# A nanobody against an archaeal DUF167 protein

The surface covered by the binder, a nanobody, lay across several strands and adjoining loops of an archaeal DUF167 domain-containing protein, where nonpolar and charged side chains mingled.

Target sequence: MIYELQVEFHKDFVEINENKIIIGIKSKPIKGEANKEIIKKLAKHFGVSTSLVRIRTGQKSREKIVEIQD

Starting nanobody: EVQLVESGGGQVETGGSLRLSCQASGSTSSITTVAWFRQRPGKEREFVATINARSGRTTYGSSVKGRFTISRDNAKSTVYLQMNSLKPEDTAVYYCYAALGNGESWGQGTQVTVSS

Structure prediction before any mutation:
């Protein structure tokens, strides 16, 4: 399914409402670090492999489109 | 490579209906999910509706749920957005989006204008 993701830095949480996810991450906004943490947290929250969580757009943005299969 | 072409946009009065089409061409078997997004004047692009290519399962944004319906015709490689009970707030450029196995594709957009 497709979700709209909003990233908040220096936090640690996941909030989901319908198609919208607000995620708090502790990583610095450095290339790939934030996205790796996002993928890990979402995979854990949804109970799926990290390979089933894909950041489709907004790789360098706080607002992203994420696909989660399952 | 997948190309997406939207059509069906136009001008309609409040309370009216339009049906948007998104026709896909190219390696369409690689599509995992199709979605509609829109960009209202002065606003960021927002999610409207999505359909899973395999299961056919759909999800809608809260502002359109109950008024819009996403559907597909696999024989025509086309996804539709039926928009009913249109409001001036639905005025936007509507974009078709396809998620692929290893990538994504966007259409060029179609303008929808709802007059009061």
């Amino acid at each position: 399914m497709i979700y709209e993701l909003q990233v908040e830095f220096h936090k640690d949480f996941v909030e989901i409402n319908e198609n919208k996810i607000i995620i708090g991450i502790k990583s610095k906004p450095i290339k790939g670090e934030a996205n790796k943490e996002i993928i890990k947290k979402l995979a854990k929250h949804f109970g799926v492999s990290t390979s089933l969580v894909r950041i489709r757009t907004g790789q360098k943005s706080r607002e992203k489109i994420v696909e989660i299969q399952d | 490579e997948v190309q997406l072409v939207e059509s069906g946009g136009g001008q309609v009065e409040t309370g009216g209906s339009l049906r948007l089409s998104c026709q896909a061409s190219g390696s369409t078997s690689s599509i995992t999910t199709v979605a509609w997004f829109r960009q209202r004047p002065g606003k960021e692009r927002e999610f409207v509706a999505t359909i899973n290519a395999r299961s056919g399962r759909t999800t809608y944004g809260s502002s359109v749920k109950g008024r819009f319906t996403i559907s597909r015709d696999n024989a025509k490689s086309t996804v539709y957005l039926q928009m009913n009970s249109l409001k001036p707030e639905d005025t936007a450029v509507y974009y078709c989006y396809a998620a692929l196995g290893n990538g994504e594709s966007w259409g060029q957009g179609t303008q929808v204008t709802v007059s009061s």

All structures and binding outcomes were computed, not measured. Numbering is sequential along each chain, not an antibody scheme, and residues are the binder's unless assigned to the target. Each trial was compared with the baseline, the best design up to that point.

## 1. Positions 32, 50 and 57

Leucine went in place of Thr32 in the CDR1 loop, with tryptophan in place of Thr50 and valine in place of Arg57 in CDR2. By prediction, this variant may well have bound less tightly than the starting design. Neither could be placed reliably on the target, so contacts offered no explanation. The start remained the baseline.

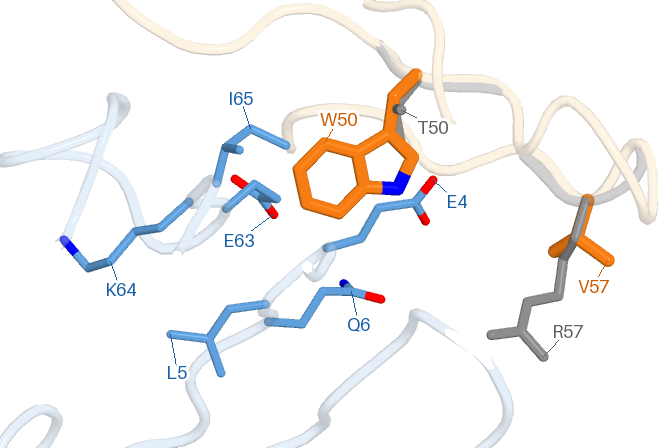
Trp50 and Val57 with target Glu4, Glu63 and Ile65, showing old side chains in gray, new ones in orange and target residues in blue. Dashes in these pictures mark polar contacts in a single prediction; the discussion ignores those that don't recur across predictions.

## 2. Positions 33 and 52

Alanine went in place of Thr33 in CDR1, and serine in place of Asn52 in CDR2. The predicted effect on binding was highly favorable. A credible complex emerged, with Ala33 resting against target Ile2 and Ser52 hydrogen-bonded to target Asp70. Smaller side chains may have allowed a closer approach, though neither change was tested alone. Both entered the baseline.

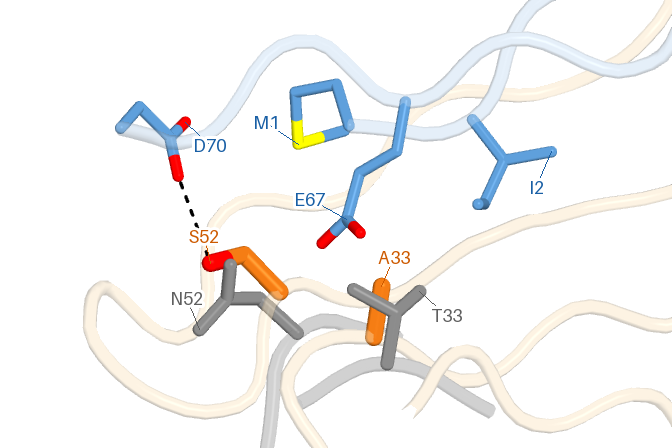
Ala33 and Ser52 with target Met1, Ile2, Glu67 and Asp70.

## 3. Positions 57 and 97

With tyrosine in place of Arg57 and lysine in place of Tyr97 in CDR3, the modelled variant probably bound far worse. Arg57 had lain against target Met1 and formed a salt bridge with target Asp70, while Tyr97 had covered target Ile2 and Ile65. Losing both a charge pair and nonpolar packing may explain why no dependable complex remained. The baseline stood.

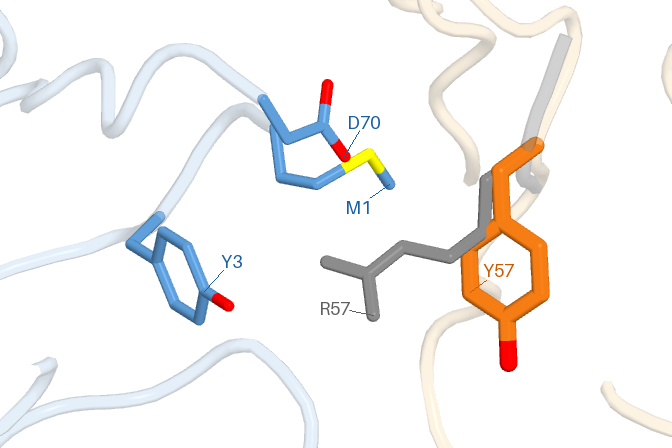
Tyrosine in place of Arg57, overlaid on the baseline complex with target Met1, Tyr3 and Asp70.

## 4. Positions 33 and 102

Serine in place of Ala33, with aspartate in place of Asn102 in CDR3, gave expected binding on par with the baseline. Ser33 still touched target Ile2 and added hydrogen bonds to target Glu67 and the backbone of target Met1. Position 102, previously without a steady partner, formed a salt bridge with target Arg54. The cost of stripping water from polar groups perhaps offset these gains. Neither change was kept.

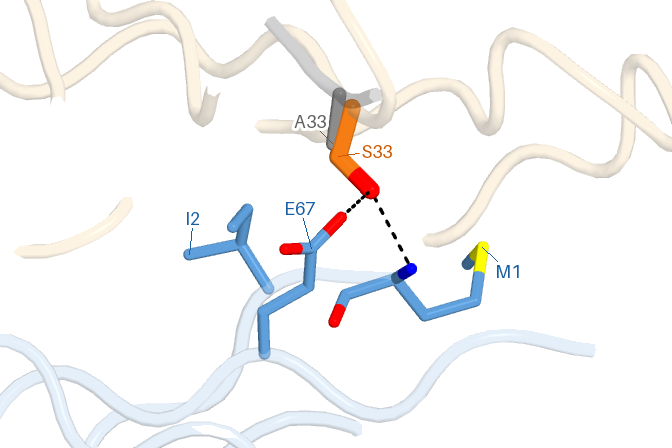
Serine in place of Ala33, with target Met1, Ile2 and Glu67.

## 5. Position 50

As far as predicted binding went, leucine in place of Thr50 was severely detrimental. Threonine had nestled against target Ile2, whereas the variant had no reliable placement. The longer side chain may have lacked room, despite its nonpolar neighbour. Thr50 stayed.

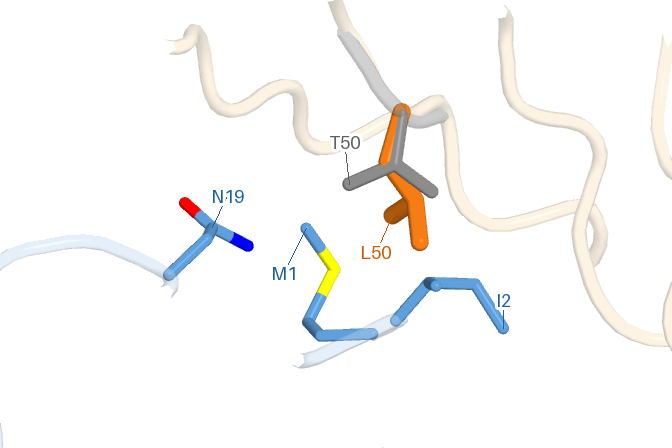
Leucine in place of Thr50, overlaid on the baseline complex with target Met1, Ile2 and Asn19.

## 6. Positions 52, 101 and 104

Leucine went in place of Ser52, with arginine in place of Gly101 and aspartate in place of Glu104 in CDR3. This variant was predicted to bind much less tightly. Ser52 had hydrogen-bonded to target Asp70, the Gly101 backbone to target Arg54, and Glu104 to target Thr57. The whole arrangement now became uncertain, possibly through crowding, charge repulsion or aspartate's shorter reach. The baseline held.

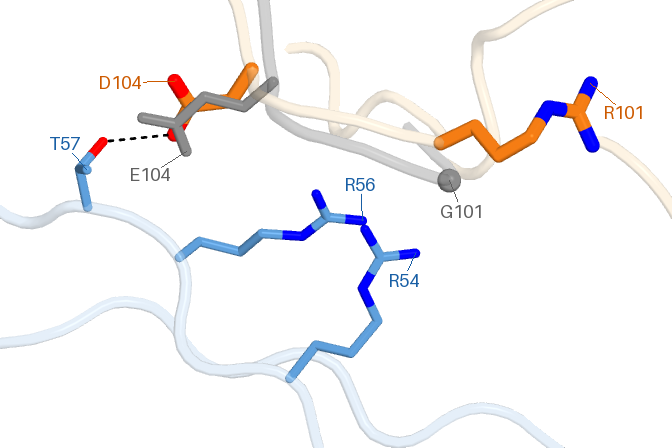
Asp104 and Arg101 with target Arg54, Arg56 and Thr57.

## 7. Position 99

Taken alone, serine in place of Ala99 in CDR3 may well have tightened binding, according to the prediction. Alanine had only grazed target Ile2, Arg56 and Glu67, whereas serine hydrogen-bonded to the latter two. A hydroxyl can both accept and donate hydrogen bonds, which plausibly suited this oppositely charged pair. Elsewhere, Thr32 gained contact with target Gln69. Ser99 joined the baseline.

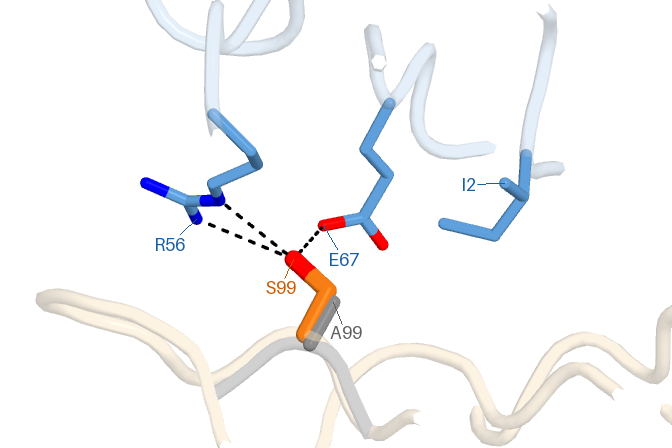
Serine in place of Ala99, with target Ile2, Arg56 and Glu67.

## 8. Positions 58, 100 and 104

Isoleucine went in place of Thr58 in CDR2, with glutamate in place of Leu100 and lysine in place of Glu104 in CDR3. The computed effect on binding was strongly unfavorable. Position 58 still only brushed target Met1, while position 100 lost its backbone hydrogen bond to target Arg56. Lys104 bonded to that arginine's backbone but gave up glutamate's bonds to target Thr57. These losses suggested a poorer CDR3 fit, and nothing was retained.

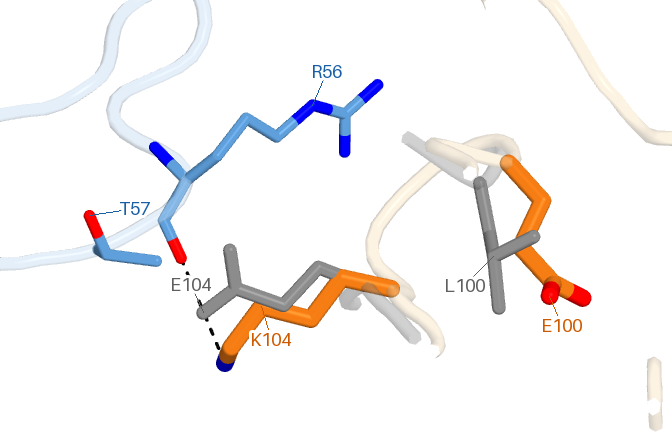
Lys104 and Glu100 with target Arg56 and Thr57.

## 9. Positions 28, 100 and 102

With valine in place of Thr28 in CDR1, tyrosine in place of Leu100 and glycine in place of Asn102, the modelled variant probably bound better. Positions 28 and 102 had no lasting contact before or after, and Tyr100 preserved the backbone bond to target Arg56. Target Arg54 exchanged a hydrogen bond with Gly101 for one with Thr32. The contacts did not clearly explain the gain. All three changes were carried forward.

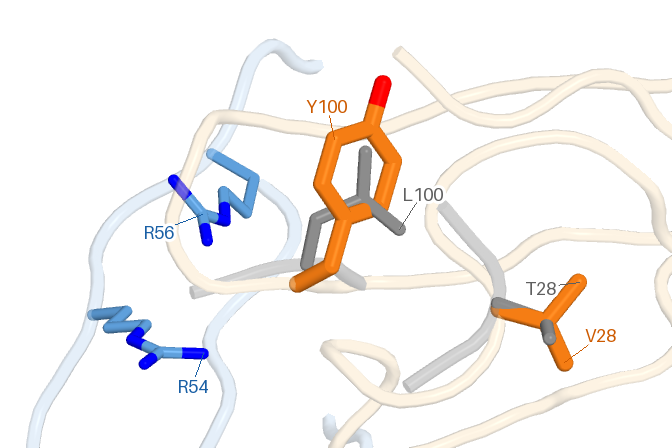
Tyr100 and Val28 with target Arg54 and Arg56.

## 10. Position 99

Aspartate in place of Ser99 was expected to give far weaker binding. It traded serine's hydrogen bonds for salt bridges to target Arg54 and Arg56, but brought a negative charge close to target Glu67. Framework Glu44 also lost its salt bridge with target Lys60. Repulsion and charge burial presumably outweighed the new attractions. Serine stayed.

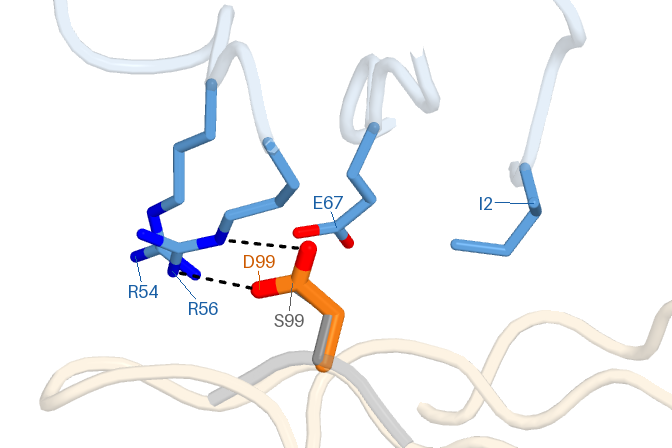
Aspartate in place of Ser99, with target Arg54, Arg56 and Glu67.

## 11. Positions 54, 99 and 103

Threonine went in place of the binder's Arg54 in CDR2, with leucine in place of Ser99 and proline in place of Gly103 in CDR3. For predicted binding, the combination was highly detrimental, and no convincing complex resulted. Binder Arg54 had leaned on target Asp70, and the Gly103 backbone had bonded to target Arg56. Proline may have distorted that backbone, while leucine lacked serine's hydroxyl. The baseline was unchanged.

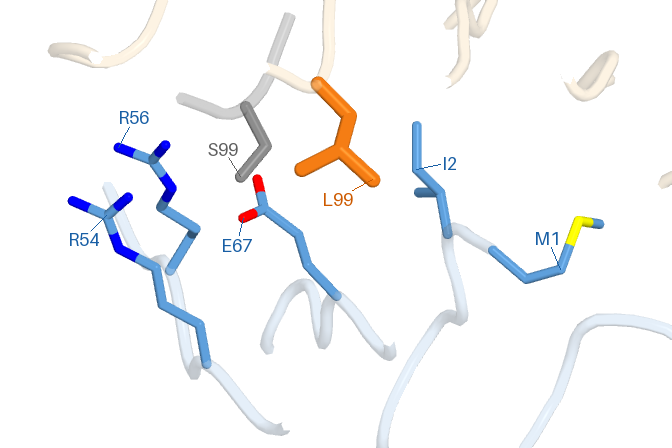
Leucine in place of Ser99, with target Ile2, Arg56 and Glu67.

## 12. Position 97

The variant with serine in place of Tyr97 was predicted to bind much less tightly. Without the ring that had covered target Ile2 and Ile65, the nanobody's placement became doubtful. This isolated change suggested that the two isoleucines needed a broad hydrophobic partner. Tyr97 remained.

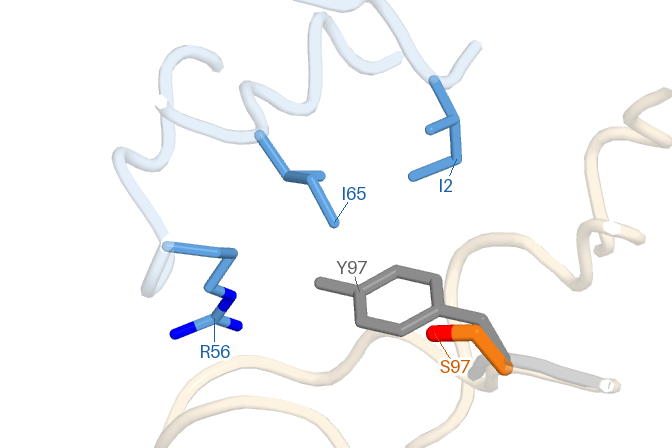
Serine in place of Tyr97, overlaid on the baseline complex with target Ile2, Arg56 and Ile65.

## 13. Positions 57 and 103

Taken together, methionine in place of Arg57 and alanine in place of Gly103 may well have weakened binding, as modelled. Methionine kept the contact with target Met1 but could not form the salt bridge to target Asp70. Ala103 merely skimmed target Arg56, which bonded to the Gly101 backbone instead. Either loss could have mattered, and neither change was adopted.

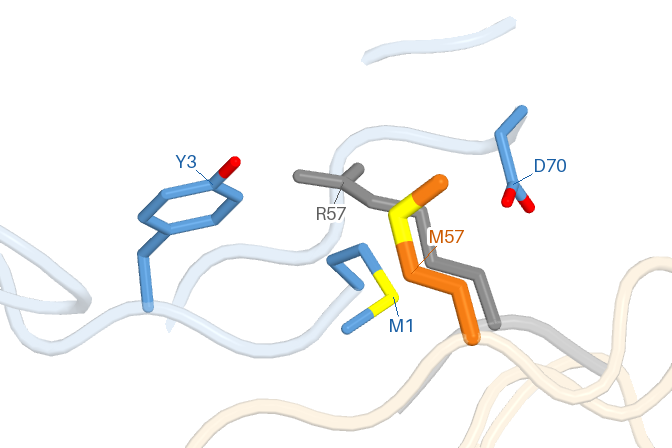
Methionine in place of Arg57, with target Met1, Tyr3 and Asp70.

## 14. Position 50

Leucine in place of Thr50 was tried on the newer baseline. Its predicted effect on binding was again strongly unfavorable. Threonine's contact with target Ile2 gave way to an ill-defined complex, reinforcing the inference that space here was limited. Thr50 was retained.

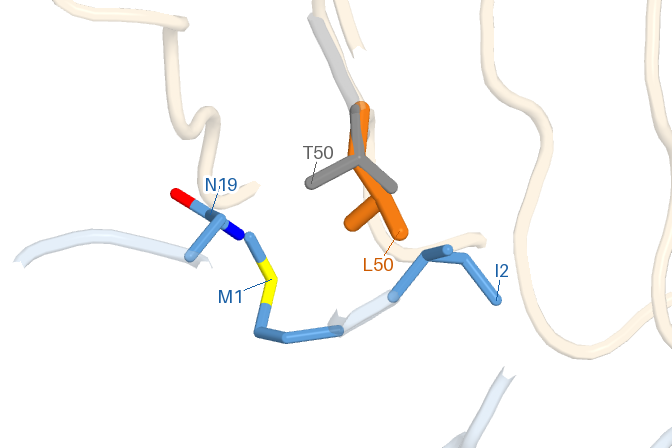
Leucine in place of Thr50, overlaid on the baseline complex with target Met1, Ile2 and Asn19.

## 15. Position 99

With asparagine in place of Ser99, the modelled variant probably bound worse. Like serine, asparagine hydrogen-bonded to target Arg56 and Glu67, but it also pressed against both. Thr32 lost contact with target Gln69, and Glu104 lost a hydrogen bond to target Thr57, suggesting that the extra bulk shifted the loops. The baseline kept serine.

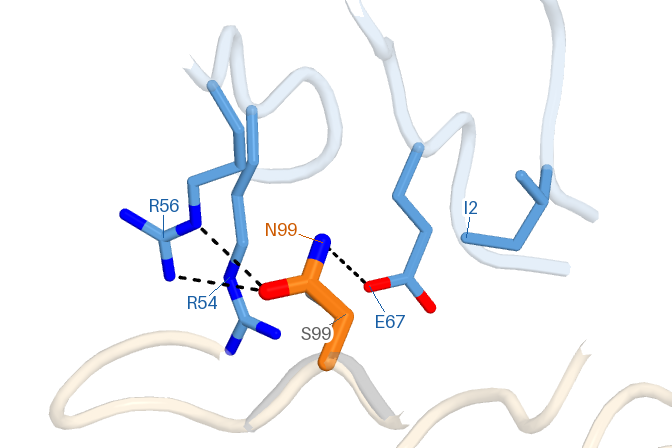
Asparagine in place of Ser99, with target Arg54, Arg56 and Glu67.

## 16. Position 59

Glutamine in place of Thr59 in CDR2 was expected to leave binding about level with the baseline. Both residues touched target Met1 and hydrogen-bonded to target Asn19. Glutamine's added packing against the latter apparently contributed little, and Thr59 stayed.

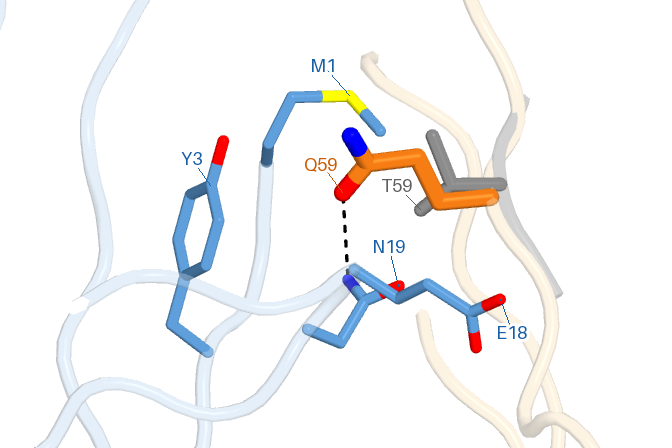
Glutamine in place of Thr59, with target Met1, Glu18 and Asn19.

## What the target favored

The best design came from trial 9 and carried Val28, Ala33, Ser52, Ser99, Tyr100 and Gly102. It was predicted to bind far better than the start, through a confidently modelled interface.

Final nanobody: EVQLVESGGGQVETGGSLRLSCQASGSVSSITAVAWFRQRPGKEREFVATISARSGRTTYGSSVKGRFTISRDNAKSTVYLQMNSLKPEDTAVYYCYASYGGGESWGQGTQVTVSS

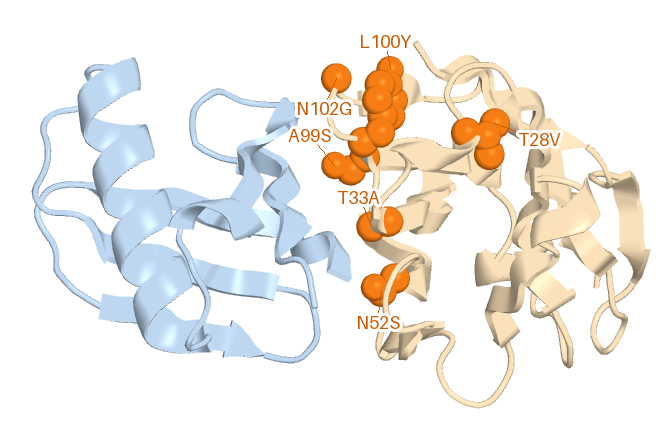
The final complex, with the target pale blue, the binder pale orange and side chains differing from the start as orange spheres.

The predictions favored close coverage of target Ile2 and Ile65, with an aromatic ring at position 97 and compact side chains at 33 and 50, supported by framework Phe37 and Trp106. Around this nonpolar patch, they favored a small, neutral hydroxyl at 99, linking target Arg56 and Glu67. Less certainly, because the evidence came from combined changes, they preferred serine at 52 and arginine at 57 facing target Asp70, glycine at 103 beside target Arg56, and glutamate at 104 reaching target Thr57.

The predictions argued against bulk at 50, loss of the ring at 97, and larger or acidic side chains at 99. Extra hydrogen bonds and salt bridges did not by themselves ensure better predicted binding.